The target is a PepSY domain-containing protein from a Chloroflexota bacterium, and the sequence used here may be one domain of it: MLTVDEARNVAEVFLQDKYYNSKIHFLNNRLITRNNAQIYELHGAMNMRSHGVFDRFIIDKAANKYLFRIEIDAKEGYVVNYELT
The starting binder is an antibody Fv, a heavy-chain and a light-chain variable domain: VH: EVQLVESGGGLVQPGGSLRLSCAASGFTIRFYYMSWVRQAPGKGLEWVSLIKVYGGPYYADSVKGRFIISRDNSKNTLYLQMNSLRAEDTAVYYCARHDGSYGFDVWGQGTTVTVSS VL: DIQLTQSPSFLSASVGDRVTITCRASQGIDDDLAWYQQKPGKAPKLLIYGADKLQSGVPSRFSGSGSGTEFKLTISSLQPEDFATYYCQQSLNLPRITFGQGTRLEIK

Backbone model:
Amino acid sequence: MLTVDEARNVAEVFLQDKYYNSKIHFLNNRLITRNNAQIYELHGAMNMRSHGVFDRFIIDKAANKYLFRIEIDAKEGYVVNYELT
Amino acid sequence: EVQLVESGGGLVQPGGSLRLSCAASGFTIRFYYMSWVRQAPGKGLEWVSLIKVYGGPYYADSVKGRFIISRDNSKNTLYLQMNSLRAEDTAVYYCARHDGSYGFDVWGQGTTVTVSS
Amino acid sequence: DIQLTQSPSFLSASVGDRVTITCRASQGIDDDLAWYQQKPGKAPKLLIYGADKLQSGVPSRFSGSGSGTEFKLTISSLQPEDFATYYCQQSLNLPRITFGQGTRLEIK
């Protein structure tokens, strides 16, 4: 089973791969159970640095701060789901 | 305690092959970027290879096509297969854990590879 | 490739001195710069990450500054144990990692 630090790192590198040059700040976490699986639910903030391909197509440079919620399977470490707001 | 221990270094002739191992304890390598960094005698640090959590391996141009990074998650061990070795590959090889955004926060003590006739 | 150039390559200073090492990047890298200390026969040790953030367990006399293309590592009051080689490193475009050539610091 992943530790909290392992789950945070998986989440961080996942978001950085999706959102080029982003800075990730974790705010809180909890371990939940869903459908007999343990899941790390991680919350944080993401700052976009506006240097990637996403600046031109997906992400407005002026709106460079997001809150995130991301779910990491506690056994296998894959990303179950994530949301930005 | 988080630890990386390299092994498998030695003396090898040019054109030869060698496989380095890096055993990790205190954390699970599958969930981190893992890298090899080398240092020739009296020289600076040179990045060699990196393997991502999600994605394929990456190599410095100087080793691409000759070196293969891999990991065995069941053994919590990182590997570097070195083929077609050259004198300029002579170095101490470090295994290092990369903390996604910031840098190499855990290093092994290194293993020495000498490529000489 | 992003090249990192450190200056000076070699520095000699006395205990108690304020020492500054500069790292220049060939193109902008925001604050994605780390500093390492390496003592003879030992693995590198992370000192500074994100250009100016102190790694846990590192003495507060170490500080980092800069953004974009010019970065500095400062030791505010040099101690005998600070004899080492210092490297900067960038990882803006992971996995493409480059190190500076190093700065050897000797203490007299």

Residues are numbered sequentially along each chain as shown. Nothing here was measured at the bench: the structures and the outcomes alike are computed by a structure prediction model.

The site on the target is built mostly from helices. They offer a few nonpolar side chains, chiefly V10 and V13, set among acidic and polar ones: D5, E6, N9, E12, Q16 and D17. Around them lie the loop residues L2, E76 and G77, the strand residues K23 and I24, and a patch made of Y20, N21 and R49.

In the starting model the heavy chain covers the helices. Heavy-chain T28, F31 and Y32 sit in CDR-H1 near E6 and N9, with F31 also reaching L2, V10, E76 and G77. Heavy-chain R30 hydrogen-bonds to the backbone of E76. Heavy-chain Y33, K52, V53 and Y54 gather around V10, V13, F14 and D17. In CDR-H3, heavy-chain S101 hydrogen-bonds to E12 and Q16, while heavy-chain D99 lies near E12, negative beside negative. The light chain faces the other edge, where its D31 pairs with K23 and R49, its D32 pairs with R49, its L92 rests on N21 and its N93 hydrogen-bonds to Y20. Each round below tests a swap against the incumbent, the best design up to that point.

The first round takes heavy-chain Y33→F in CDR-H1. The tyrosine lies against the target's V13 and hydrogen-bonds to D17; phenylalanine keeps the ring and drops the hydroxyl. The variant is predicted to bind far worse, and the incumbent stays. The model gives no placement reliable enough to read new contacts from. Loss of the hydroxyl, and with it the bond to D17, is the likely reason.

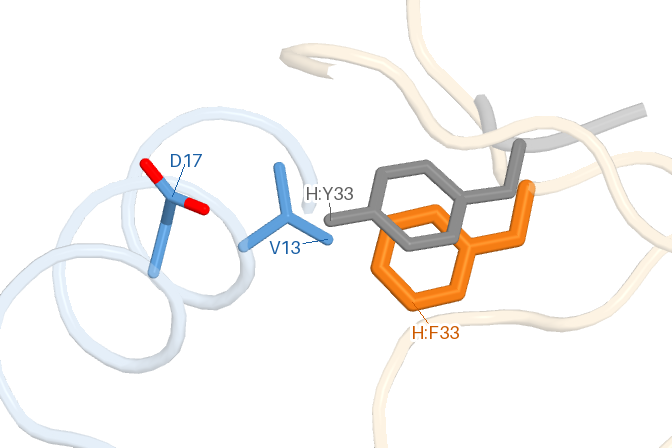
Heavy-chain Y33→F beside target residues V13 and D17, with the old side chain in gray, the new one in orange and the target in blue. In every panel, a dashed line is a polar contact in that particular model; a bond that most other predictions lack is treated as absent in the text.

Next comes heavy-chain Y54→T in CDR-H2. This tyrosine packs against V10 and F14 of the target and hydrogen-bonds to the backbone of G77. With threonine the design ranks far worse in the prediction, so the incumbent is kept. No dependable interface emerges for the variant. Threonine still has a hydroxyl but is much smaller and has no ring, so it probably cannot fill the same space over V10 and F14.

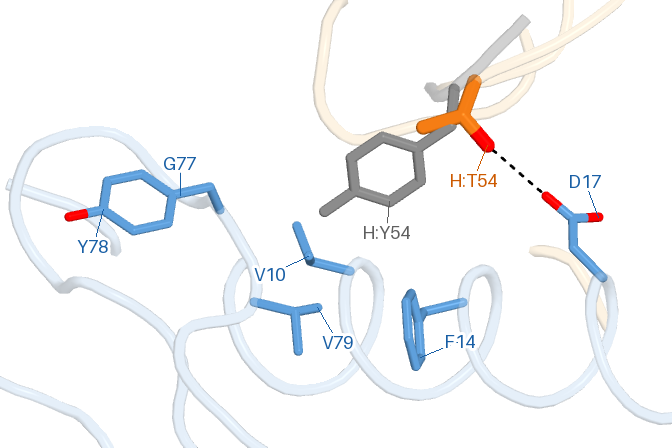
Heavy-chain Y54→T, drawn with target residues V10, F14, D17, G77, Y78 and V79.

The third round moves to heavy-chain F27→P, at the start of CDR-H1. The phenylalanine has only a marginal contact with the target's E6. The swap is predicted to bind far worse, and the incumbent is unchanged. The old contact is too slight to explain so large a drop, and the variant's own pose is too uncertain to help. Proline's rigid ring may disturb the shape of the loop, though the contacts cannot show this.

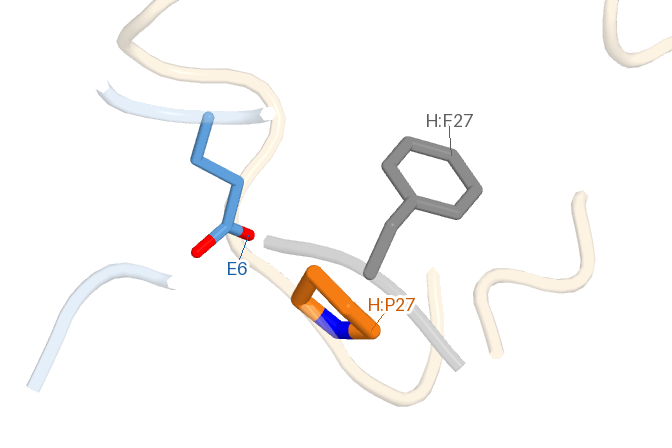
Heavy-chain F27→P near target residue E6.

Heavy-chain V53→D is the swap in round four. The valine, in CDR-H2, packs against the target's V13, nonpolar against nonpolar. In the model's ranking the aspartate variant comes out far worse, and the incumbent holds. There is no trustworthy set of new contacts. A charged side chain is a poor partner for V13, and that mismatch is the simplest inference.

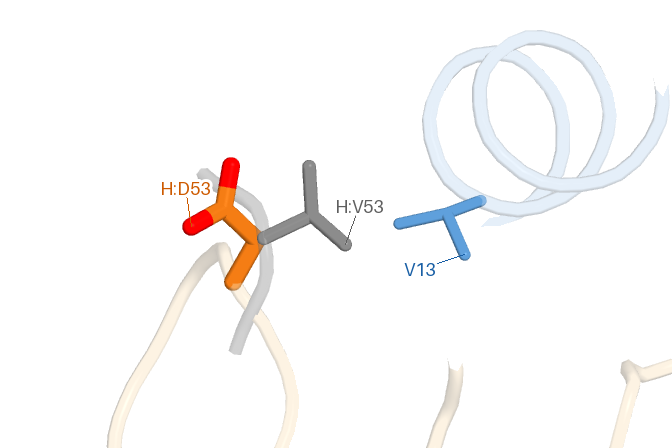
Heavy-chain V53→D facing target residue V13.

The same position is tried again with heavy-chain V53→P, which replaces the valine resting on V13 with another nonpolar residue. This variant too is predicted to bind far worse, and the incumbent carries on. Its placement on the target is again unresolved. Since proline is nonpolar, polarity cannot be the explanation here; its rigidity may not suit the loop.

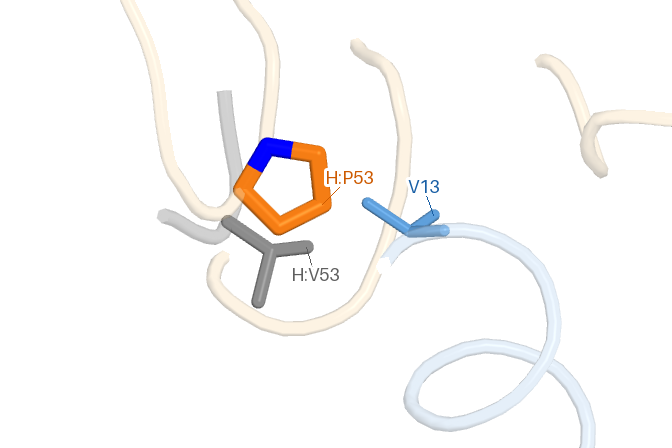
Heavy-chain V53→P facing target residue V13.

Round six returns to CDR-H1 with heavy-chain Y33→M. The incumbent's tyrosine still packs on V13 and hydrogen-bonds to D17. Methionine is flexible and nonpolar, with neither ring nor hydroxyl. The variant ranks worse by prediction, a plain loss, and the incumbent stays in place. The model again offers no firm pose. Methionine could still cover V13, but it has no hydroxyl to offer D17, which fits the earlier result with phenylalanine.

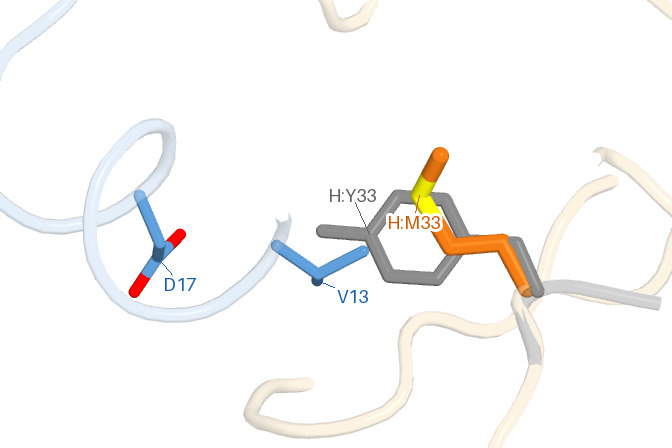
Heavy-chain Y33→M beside target residues V13 and D17.

One residue earlier in the same loop, round seven makes the swap heavy-chain Y32→N. The tyrosine packs against E6 and N9 on the target's helix. With asparagine the design is predicted to bind far worse, so nothing is carried forward. The variant's interface cannot be read with confidence. Asparagine is polar enough for this neighborhood but lacks the large aromatic surface, and that loss is the probable cause.

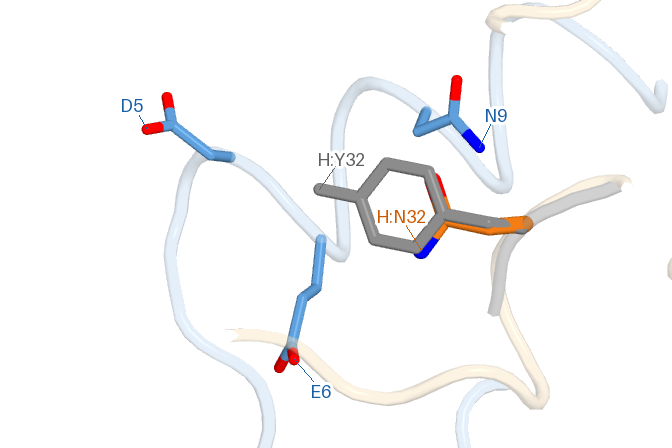
Heavy-chain Y32→N, laid onto the earlier design's pose, near target residues D5, E6 and N9.

Round eight turns to CDR-H3 with heavy-chain S101→Q. The serine hydrogen-bonds to the target's E12 and Q16. The longer glutamine variant is predicted to bind better and becomes the incumbent. Q101 keeps both of those bonds, packs against E12 and adds a hydrogen bond to the backbone of I24. Elsewhere, heavy-chain Y54 loses its bond to the backbone of G77. The extra reach of a longer polar side chain plausibly accounts for the gain.

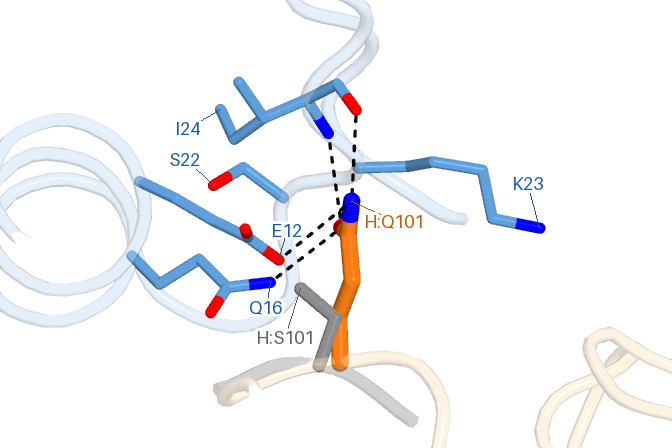
Heavy-chain S101→Q among target residues E12, Q16, S22, K23 and I24.

On the light chain, round nine tests L92→S in CDR-L3. In the current incumbent's model this leucine packs against the target's H51. The swap ranks about the same in the prediction, and the incumbent is retained. Serine now hydrogen-bonds to H51 in place of the packing. One modest contact seems to have been traded for another.

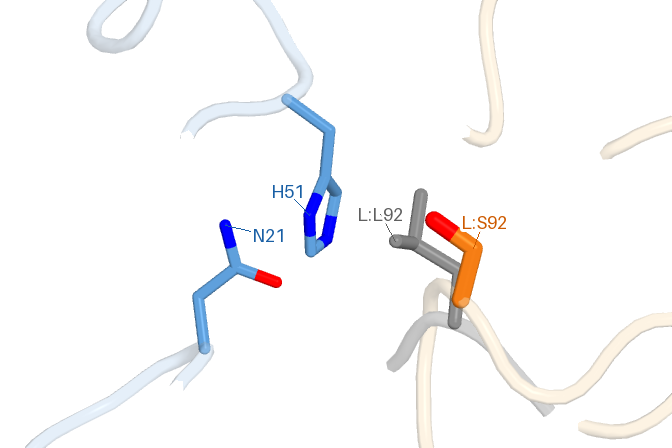
Light-chain L92→S near target residues N21 and H51.

Round ten swaps heavy-chain D99→K in CDR-H3, reversing the charge of a residue that sits near the target's E12. The lysine variant is predicted to bind better and is the new incumbent. K99 itself makes only a glancing contact with N9. Around it, the backbones of heavy-chain G100 and Q101 gain hydrogen bonds to N9 and Q16, and Q101 packs on Q16, while Q101 gives up its contacts with E12 and heavy-chain Y54 its packing on V13. Removing a negative charge from an acidic surface is the likeliest source of the benefit.

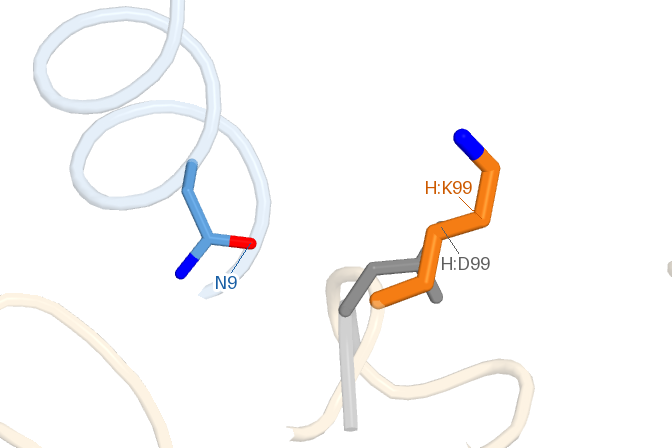
Heavy-chain D99→K near target residue N9.

With that lysine in place, round eleven reverses an earlier change: heavy-chain Q101→S. The glutamine now packs on Q16, hydrogen-bonds to D17 and makes a backbone hydrogen bond to Q16. The model ranks the serine variant about the same, so the incumbent is not replaced. S101 keeps the backbone bond to Q16 and adds a side-chain one. Heavy-chain Y102 gains a hydrogen bond to Q16 but loses its contacts with E12 and the backbone of I24. These gains and losses may roughly cancel.

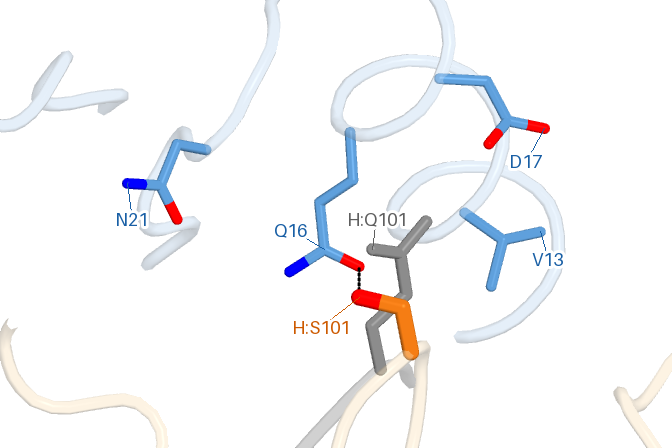
Heavy-chain Q101→S among target residues V13, Q16, D17 and N21.

Round twelve revisits the light chain with L92→I. In this incumbent the leucine's listed contact is a hydrogen bond from its backbone to the target's N21. Isoleucine leaves the predicted binding about the same, and the incumbent continues. The new residue only grazes Y20 and N21. The two side chains are alike in size and polarity, so a small effect is unsurprising.

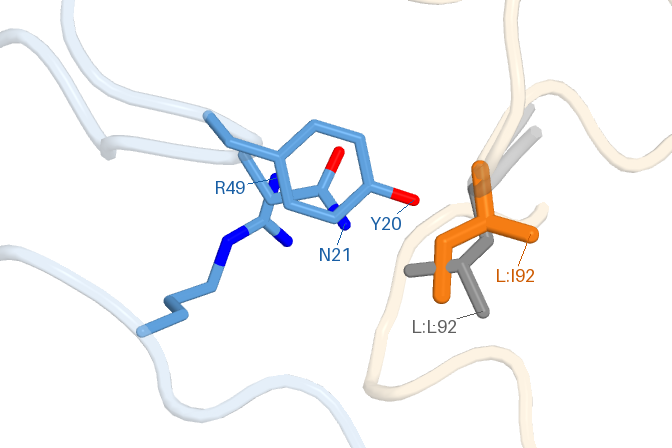
Light-chain L92→I near target residues Y20, N21 and R49.

In round thirteen the swap is heavy-chain G100→L, in the middle of CDR-H3. The glycine, with no side chain to offer, makes a backbone hydrogen bond to N9. The leucine variant is predicted to bind better and takes over as incumbent. L100 packs against V13 and Q16. Nearby, heavy-chain K99 forms a salt bridge with D5, heavy-chain Y32 hydrogen-bonds to D5, and the backbone bond of heavy-chain Q101 shifts from Q16 to E12. The salt bridge from heavy-chain K52 to D17 is lost, as is the packing of Q101 on Q16. New nonpolar contact with V13 probably contributes to the improvement.

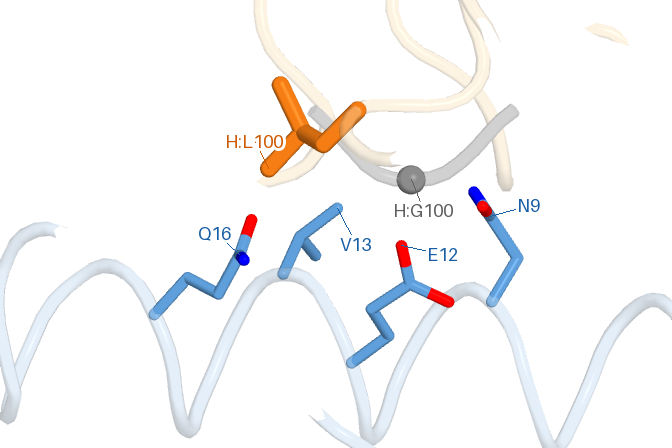
Heavy-chain G100→L among target residues N9, E12, V13 and Q16.

Light-chain N93→R is the subject of round fourteen. The asparagine, in CDR-L3, hydrogen-bonds to the target's Y20. The arginine variant ranks about the same by prediction, and the incumbent remains. R93 has little more than a brush with N21. Away from the swap, heavy-chain K52 regains its salt bridge with D17 and heavy-chain Q101 hydrogen-bonds to Q16, which may offset the lost bond to Y20.

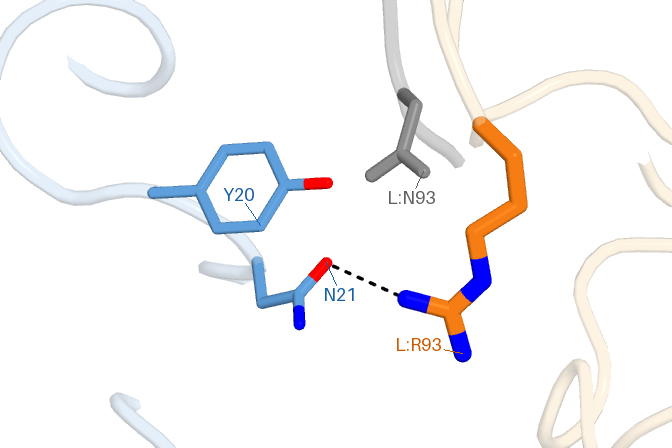
Light-chain N93→R near target residues Y20 and N21.

Round fifteen goes back to CDR-H2 with heavy-chain V53→L, a slightly larger nonpolar side chain in place of the valine that packs on V13. The prediction puts the two designs about level, and the incumbent is kept. L53 reaches V10 as well as V13. The added contact brings no clear benefit, but the nonpolar character of the position is preserved.

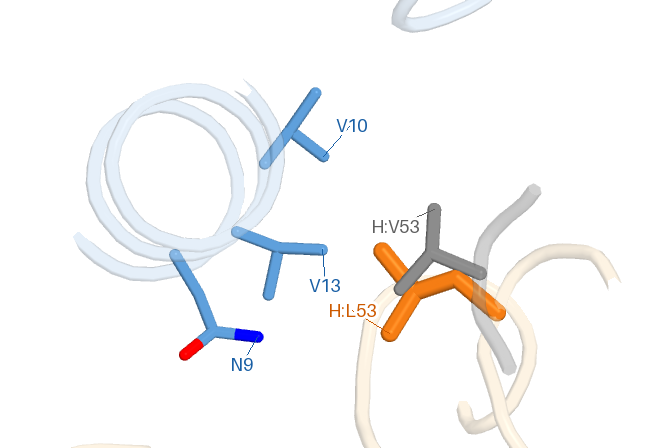
Heavy-chain V53→L near target residues N9, V10 and V13.

Round sixteen takes up heavy-chain Y33→L. In the present incumbent the tyrosine packs on V13, and its bond to D17 is no longer listed. Leucine is predicted to bind worse, and the incumbent stands. L33 still packs on V13, so the listed contacts do not explain the loss. The missing aromatic ring and hydroxyl are the obvious differences.

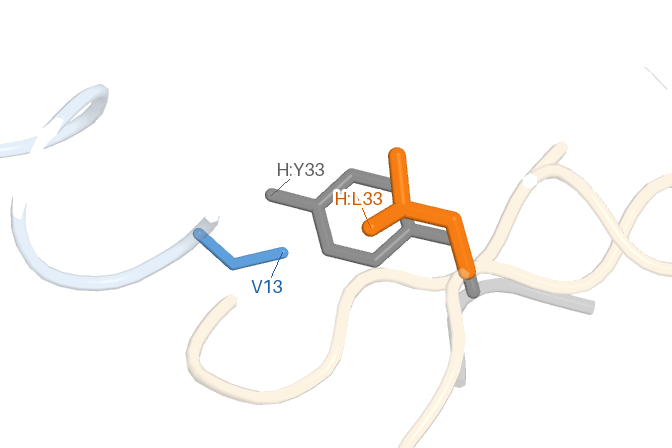
Heavy-chain Y33→L facing target residue V13.

Round seventeen makes the swap heavy-chain T28→S in CDR-H1. The threonine hydrogen-bonds to the target's E6 through both its backbone and its side chain. The serine variant ranks about the same in the model, and the incumbent is not displaced. S28 keeps the backbone bond, while the side-chain bond is no longer seen. The surviving backbone contact may be enough to hold the position steady.

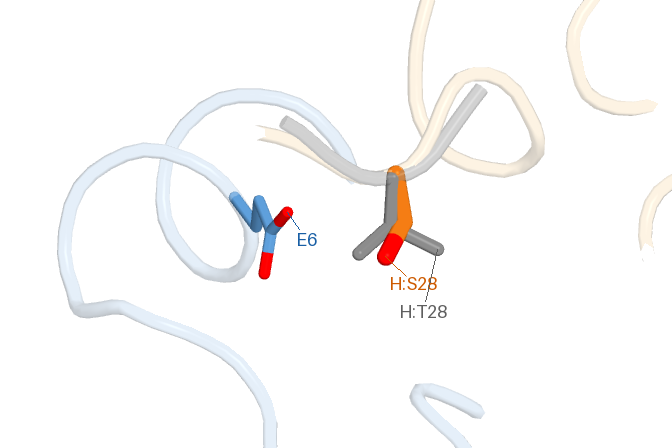
Heavy-chain T28→S near target residue E6.

The best design overall is therefore the one from round thirteen, which differs from the start by heavy-chain D99→K, G100→L and S101→Q: VH: EVQLVESGGGLVQPGGSLRLSCAASGFTIRFYYMSWVRQAPGKGLEWVSLIKVYGGPYYADSVKGRFIISRDNSKNTLYLQMNSLRAEDTAVYYCARHKLQYGFDVWGQGTTVTVSS VL: DIQLTQSPSFLSASVGDRVTITCRASQGIDDDLAWYQQKPGKAPKLLIYGADKLQSGVPSRFSGSGSGTEFKLTISSLQPEDFATYYCQQSLNLPRITFGQGTRLEIK

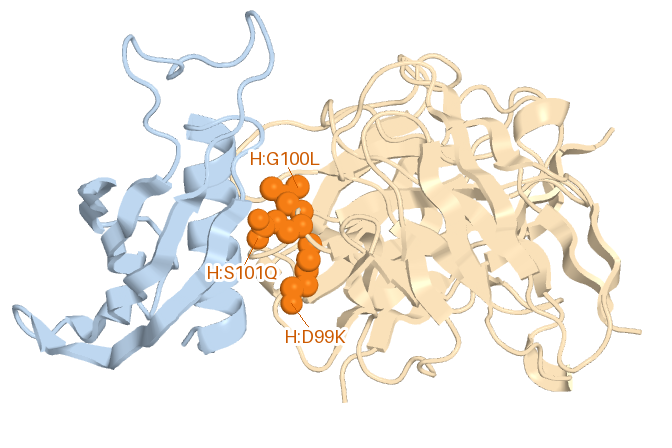
The whole final complex, with the target in pale blue, the binder in pale orange and the side chains that differ from the start as orange spheres.

It is predicted to bind far better than the starting design, although the model is only moderately confident of its interface.

For this target, the predictions favor a heavy chain that lays aromatic and nonpolar side chains over V10 and V13 and meets the surrounding acids with positive or hydrogen-bonding groups. Heavy-chain position 33 wants tyrosine: phenylalanine, methionine and leucine all rank lower. Tyrosine is also favored at 32, beside E6 and N9, and at 54, over V10, though each was tested against only one smaller replacement. Position 53 accepts valine or leucine against V13, but not aspartate or proline. Proline is also best avoided at 27, for reasons the contacts leave open.

In CDR-H3, lysine is preferred to aspartate at 99, close to D5 and E12, and leucine to glycine at 100, against V13 and Q16. Position 101 calls for a polar side chain able to hydrogen-bond. Glutamine improves on serine in the starting setting, but the two are nearly even once K99 is present, so its advantage seems to depend on its neighbors. Threonine and serine serve about equally at 28, near E6.

The light-chain positions tested are more forgiving: 92 tolerates leucine, serine or isoleucine, and 93 asparagine or arginine. Heavy-chain R30 and F31 and light-chain D31 also make contacts in the final model, with E76, with the L2 and V10 area, and with K23, but no swap tests them, so their importance remains an open question.